# Designing a minibinder for ribosomal protein L10

The target is 50S ribosomal protein L10 from Bacteroidales.

Target sequence: MAEFKLDGRMKVKSLKENFKKNFGATLRVYKSVSCRGAMADDDSTLASLRAEGYKGGELVVGGNLRVGNFEKKIAELYGIGVQVANADNSKLADDKITLVAAGK

Starting binder: SLKRRIYRAGRRILEENGFSRAAFMQVQAILGSMLENTDDPEVIEAVIDVADMIQDDFQKALERQ

Folding the sequences together gives this model.
């Protein structure tokens, strides 16, 4: 079983690469929880993107978590938005399916 | 209920192993195997709900460290 871990020291590039490696799906990372506007720079750390008032910290995620719940946990922890897309990044995954299902 | 029984079993594994990351991943692997072995939508929903609940429990334990 693959383990996916993130924390504030991780760069966006590493986050996206590890997400793809563990689940096969694509992670899009934005500066805003609305997922509108600028995507986060690959060289930014999650700590540097963390919105004021959010604690950040570690999240360890299993592949059975729903897409929508994963996106919500990131927003709650860091105050930033993410989207889960399919393997070739052409279509957003349904919020109700699991992370591993999104990558198939 | 099925959801409650699955949750209690997974919760016990975490508690017996001090909420270790390895125990968390073991529980999630068991839940994933259950998902692979059923087509029943009610079972699928229950197992995914339990996976979410176990995720929340583990996150709370991490935040206490």
């Amino acid at each position: 079983m693959a383990e996916f871990k993130l924390d504030g020291r991780m760069k966006v590039k590493s986050l996206k690469e590890n997400f793809k490696k563990n689940f096969g799906a694509t992670l899009r990372v934005y500066k805003s929880v609305s997922c509108r506007g600028a995507m986060a720079d690959d060289d930014s750390t999650l700590a540097s993107l963390r919105a004021e008032g959010y604690k950040g910290g570690e999240l360890v995620v299993g592949g059975n978590l729903r897409v929508g719940n994963f996106e919500k946990k990131i927003a709650e922890l860091y105050g930033i938005g993410v989207q889960v897309a399919n393997a070739d990044n052409s279509k957003l995954a349904d919020d109700k399916i699991t992370l591993v299902a999104a990558g198939k | 209920s099925l959801k409650r029984r699955i949750y209690r079993a997974g919760r016990r594994i975490l508690e017996e192993n001090g909420f270790s990351r390895a125990a968390f991943m073991q529980v999630q692997a068991i839940l994933g195997s259950m998902l692979e072995n059923t087509d029943d939508p009610e079972v699928i929903e229950a197992v995914i709900d339990v996976a979410d609940m176990i995720q929340d429990d583990f996150q709370k334990a991490l935040e206490r460290q």

All structures and binding effects here are computed, not measured.

## Candidate 1

Q: Binder Q28, in helix 2, hydrogen-bonds to target loop residue N64. What does Q28->D do?

A: Predicted binding is stronger, and this candidate becomes the reference, the design that subsequent changes build on. D28 keeps the N64 bonds, rests against target G62 and N64, and bonds to the G63 backbone. A short carboxylate probably fits this loop well.

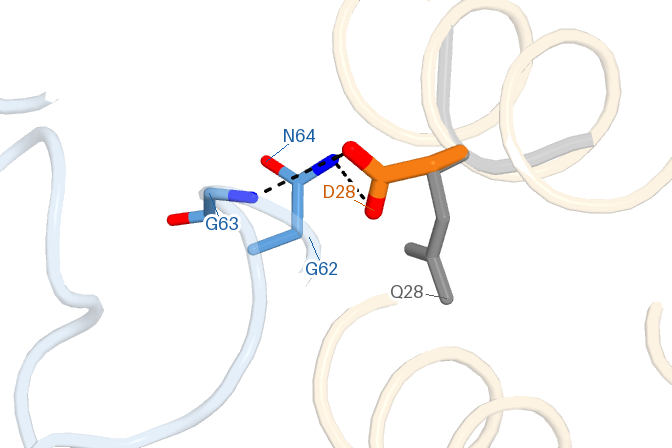
Q28->D beside target G62, G63 and N64, with the old side chain gray, the new orange and target residues blue. These views use one predicted model apiece and draw its polar contacts as dashes; some don't hold up in repeat predictions, and the text doesn't count them.

## Candidate 2

Q: Binder R21 (helix 2) pairs with target E58 near the like-charged K5. Binder Q55 (helix 3) bonds to the target's V60 and G62 backbone and touches L65 and K73. How does R21->Q/Q55->N fare?

A: It ranks about the same, so the reference stays. Q21 bonds to target E3 and touches V60, while N55 keeps only G62 and L65. Gains and losses may cancel.

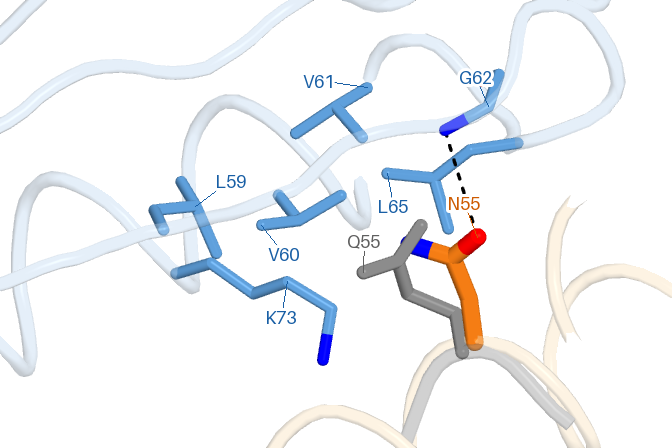
Q55->N with target V60, G62, L65 and K73.

## Candidate 3

Q: In helix 3, binder D49 forms a salt bridge with target R66, and Q55 bonds to the target backbone. What follows from D49->T/Q55->M?

A: Predicted binding is far weaker, with no reliable pose. Threonine lacks the charge and methionine the bonding amide, so either could be responsible.

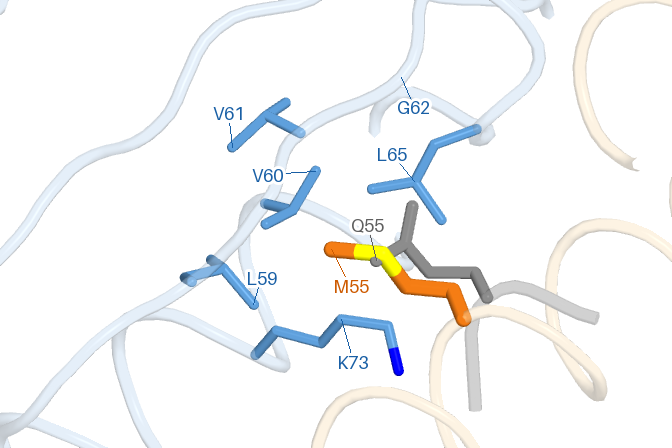
Q55->M with target V60, G62, L65 and K73.

## Candidate 4

Q: Binder D28 contacts target G62 to N64, and binder D56 pairs with target K73. What about D28->P/D56->L?

A: The candidate ranks far worse and cannot be placed confidently. Proline lacks a backbone NH and strains helices, while leucine cannot form a salt bridge; both may contribute.

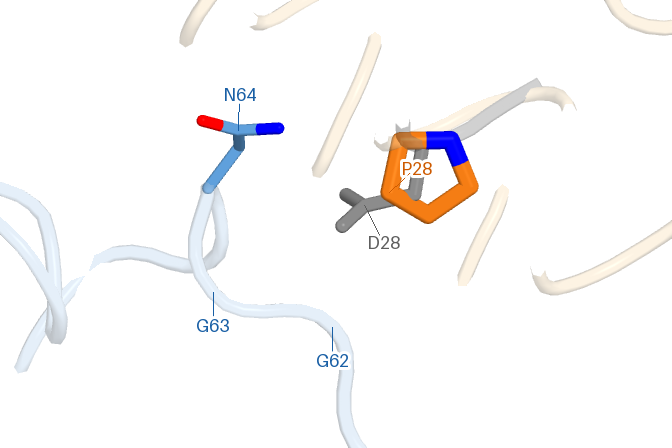
D28->P laid onto the earlier pose, beside target G62, G63 and N64.

## Candidate 5

Q: Binder R21 pairs with target E58, and binder E45 with target R66. How does R21->K/E45->W compare?

A: It is predicted to bind more weakly. K21 touches target E3 and V60 but remains near K5, and W45 only grazes target R66 and K96. The lost salt bridges are a plausible cause.

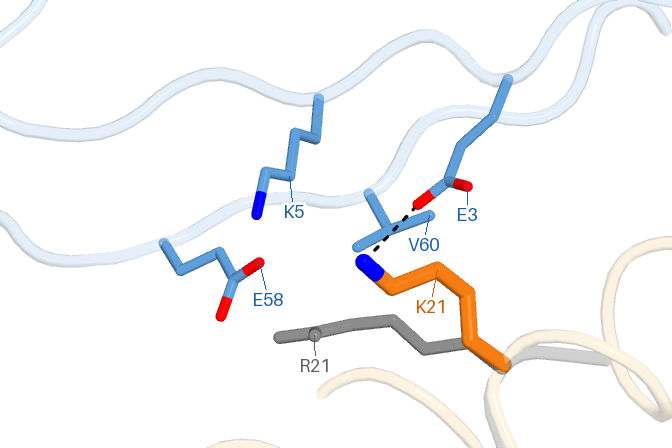
R21->K with target E3, K5, E58 and V60.

## Candidate 6

Q: Binder R5, in helix 1, has no lasting target contact. Does R5->E matter?

A: Predicted binding is essentially unchanged, and the change is dropped. Binder M25 and A29 now touch target M1, but E5 stays off the interface, where its charge probably matters little.

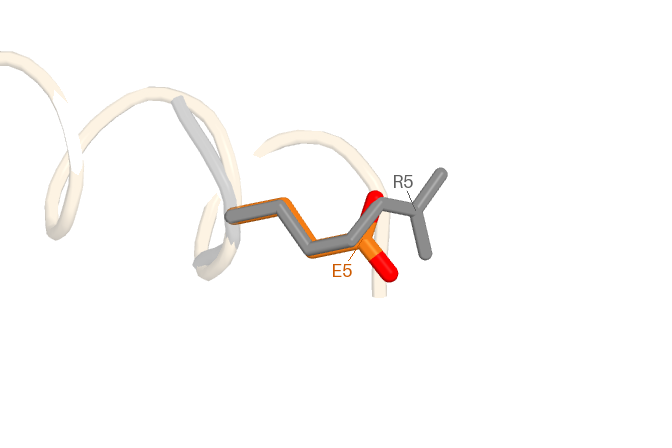
R5->E, with no target residue near enough to draw.

## Candidate 7

Q: Binder I44, in helix 3, makes no consistent contact, while Q55 reaches target V60, G62, L65 and K73. What does I44->K/Q55->N do?

A: The pair is predicted to stabilize the complex and enters the reference. K44 stays free of the target, and N55 keeps G62 and L65. Binder Q59 gains a bond to the target's V60 backbone, and binder D52 trades its N69 bond for packing against R66. Helix 3 may settle better, but neither change is isolated.

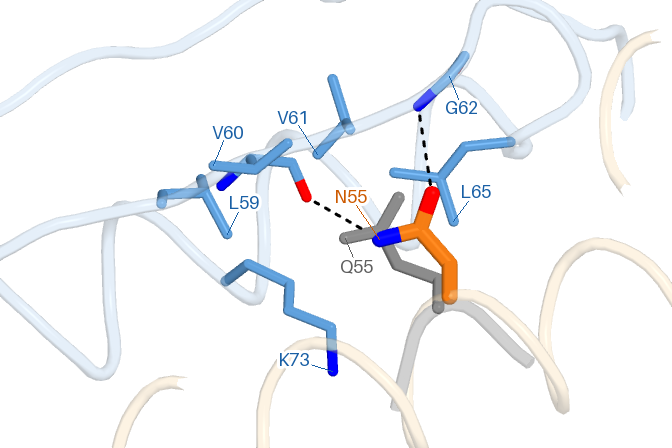
Q55->N beside target L59 to G62, L65 and K73.

## Candidate 8

Q: Binder M25, in helix 2, lies against target M1, A2 and E3; binder N55 bonds to target G62 and touches L65. How does M25->R/N55->Y rank?

A: It ranks worse. R25 pairs with target E3, but Y55 packs without the backbone bond, and binder R21 loses its E58 bridge. Those losses may outweigh the gain.

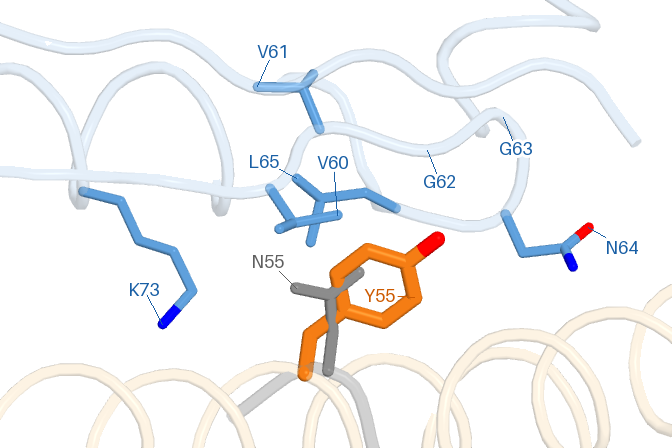
N55->Y with target V60 to L65 and K73.

## Candidate 9

Q: Binder R21 now pairs with target E3 and E58, near K5. Binder Q59 bonds to the target's E58 and V60 backbone and touches L59. What about R21->Q/Q59->T?

A: This candidate is predicted to bind more tightly and becomes the reference. Q21 bonds to target E3 and touches V60; T59 keeps target L59 and bonds to K73. Less repulsion from K5 and the new K73 bond may both help.

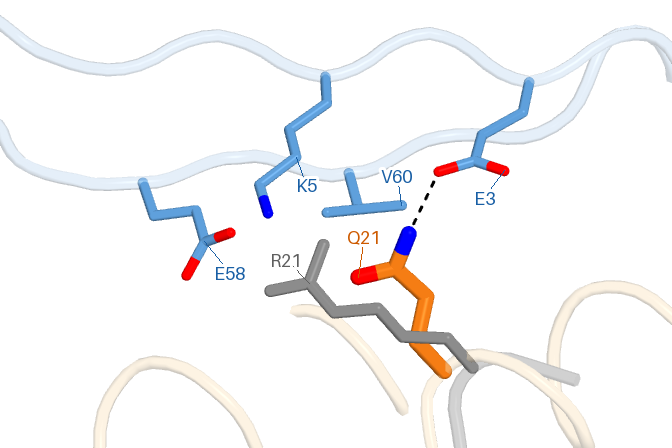
R21->Q with target E3, K5, E58 and V60.

## Candidate 10

Q: Binder F24 covers target strand residues V60, V61 and G62, and M25 touches target E3. What follows from F24->A/M25->I?

A: Predicted binding is much weaker, and the pose is uncertain. Losing the ring probably removes important packing, though branched isoleucine could also fit poorly.

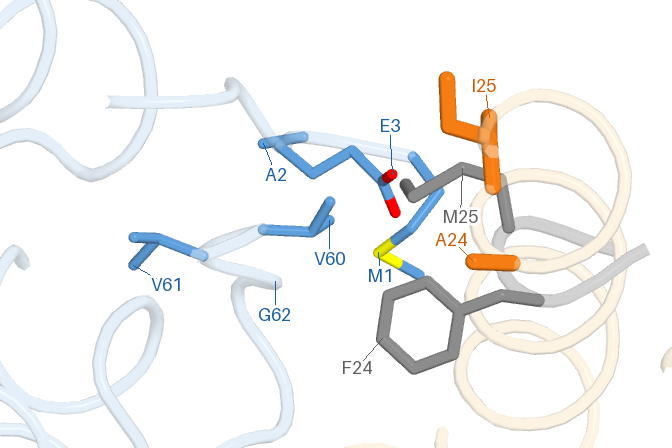
F24->A/M25->I with target M1 to E3 and V60 to G62.

## Candidate 11

Q: Binder L62, late in helix 3, rests on target L59 and V60. What does L62->A do?

A: The change is predicted to destabilize the complex. A62 holds no steady contact, and binder T59 loses target L59. Alanine seems too small for this hydrophobic patch.

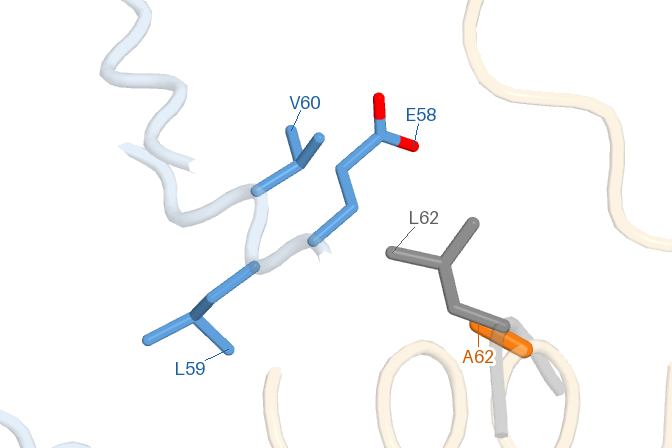
L62->A with target E58, L59 and V60.

## Candidate 12

Q: Binder D28 bonds to target G63 and N64, and binder N55 to target G62. How does D28->N/N55->Q compare?

A: It ranks far worse. N28 retains only a backbone bond to N64. Q55 regains target V60 and K73, while binder T59 loses its K73 bond. Since Q55 is tolerated in candidate 1, the lost carboxylate is the likelier cause, though untested alone.

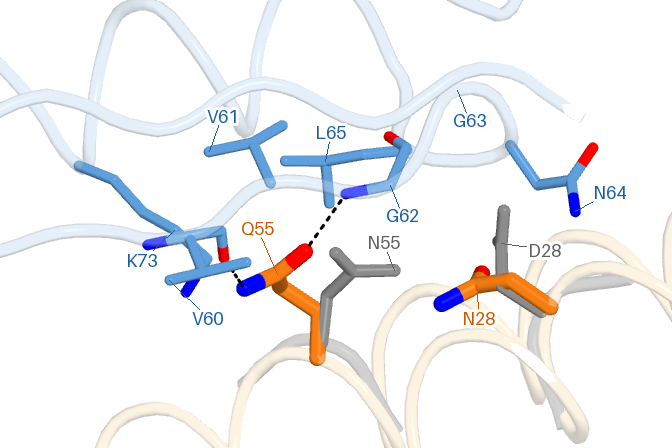
D28->N/N55->Q with target V60 to L65 and K73.

## Candidate 13

Q: Binder L35 and E63 lightly brush target N64 and L77, respectively. What about L35->P/E63->P?

A: Predicted binding is far weaker, with no trustworthy placement. The original contacts are too light to explain this; the prolines probably disrupt helices 2 and 3.

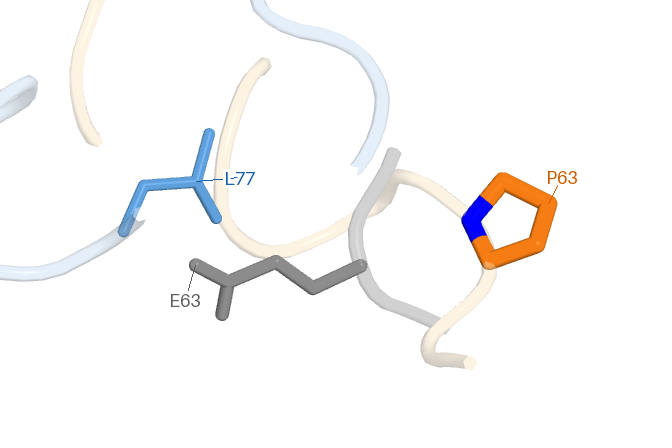
E63->P laid onto the earlier pose, near target L77.

## Candidate 14

Q: Binder Q21 bonds to target E3 and touches V60, while binder M25 leans on E3. How does Q21->R/M25->Q fare?

A: It is predicted to bind much more weakly. R21 pairs with target E3, and Q25 bonds to E3 and touches M1. However, binder D28 loses its G63 bond and N64 packing, suggesting that helix 2 shifts at the loop.

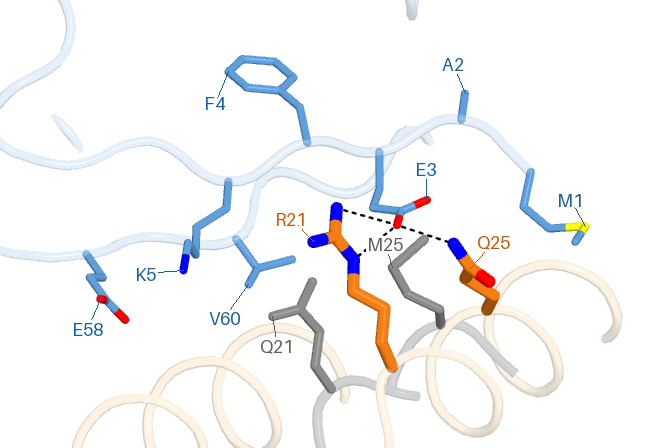
Q21->R/M25->Q with target M1 to K5, E58 and V60.

## Candidate 15

Q: Binder I48 sits against target R66 and T98, and binder D49 pairs with R66. What does I48->T/D49->E do?

A: The pair is predicted to destabilize the complex greatly, leaving its geometry uncertain. The charge survives, so reduced hydrophobic packing or the longer acid may be responsible.

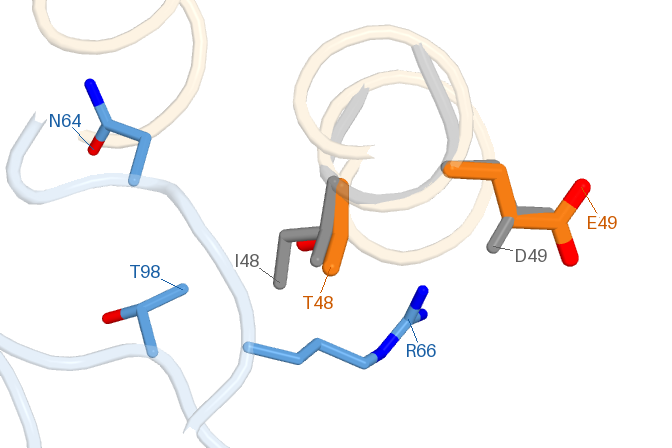
I48->T/D49->E laid onto the earlier pose, with target N64, R66 and T98.

## Candidate 16

Q: Binder F58 contacts target V60; binder T59 touches target L59 and bonds to K73. How does F58->Y/T59->Q rank?

A: It ranks far worse. Y58 still meets V60, and Q59 exchanges the K73 bond for bonds to the target's E58 and V60 backbone. That exchange or the added hydroxyl may be costly, but the contacts do not explain so large a drop.

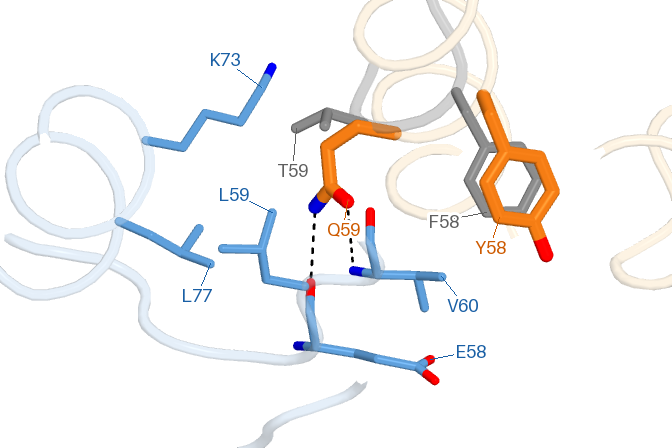
F58->Y/T59->Q with target E58, L59, V60, K73 and L77.

## What the predictions favor

Candidate 9 is the best overall. It carries R21->Q/Q28->D/I44->K/Q55->N/Q59->T and ranks far better than the start.

Final binder: SLKRRIYRAGRRILEENGFSQAAFMQVDAILGSMLENTDDPEVKEAVIDVADMINDDFTKALERQ

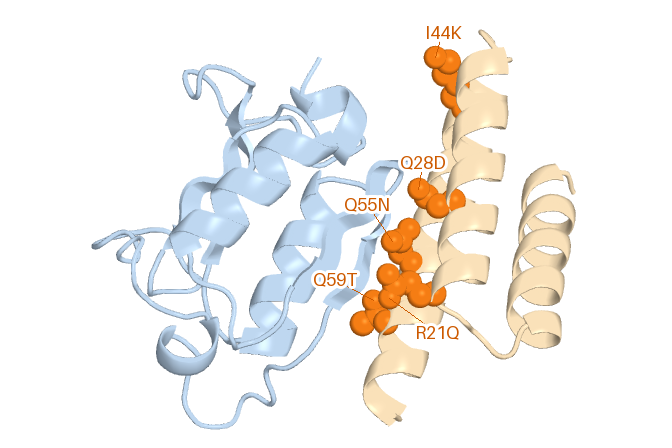
The final complex, with the target pale blue, the binder pale orange and side chains differing from the start as orange spheres.

The predictions favor short polar side chains facing the target's G62 to N64 backbone: binder D28, the only gain isolated by a single change, and N55. Along target L59 to G62, they favor large hydrophobic groups at binder F24, F58 and L62.

Around target R66, the preferred design keeps acidic E45, D49 and D52 beside hydrophobic I48. Binder D56 and T59 meet target K73, while uncharged Q21 and M25 face target E3.

The models argue against helix prolines, smaller hydrophobic side chains, lost interface acids, and residues at binder position 55 that give up the backbone bond, although most of this evidence comes from paired changes.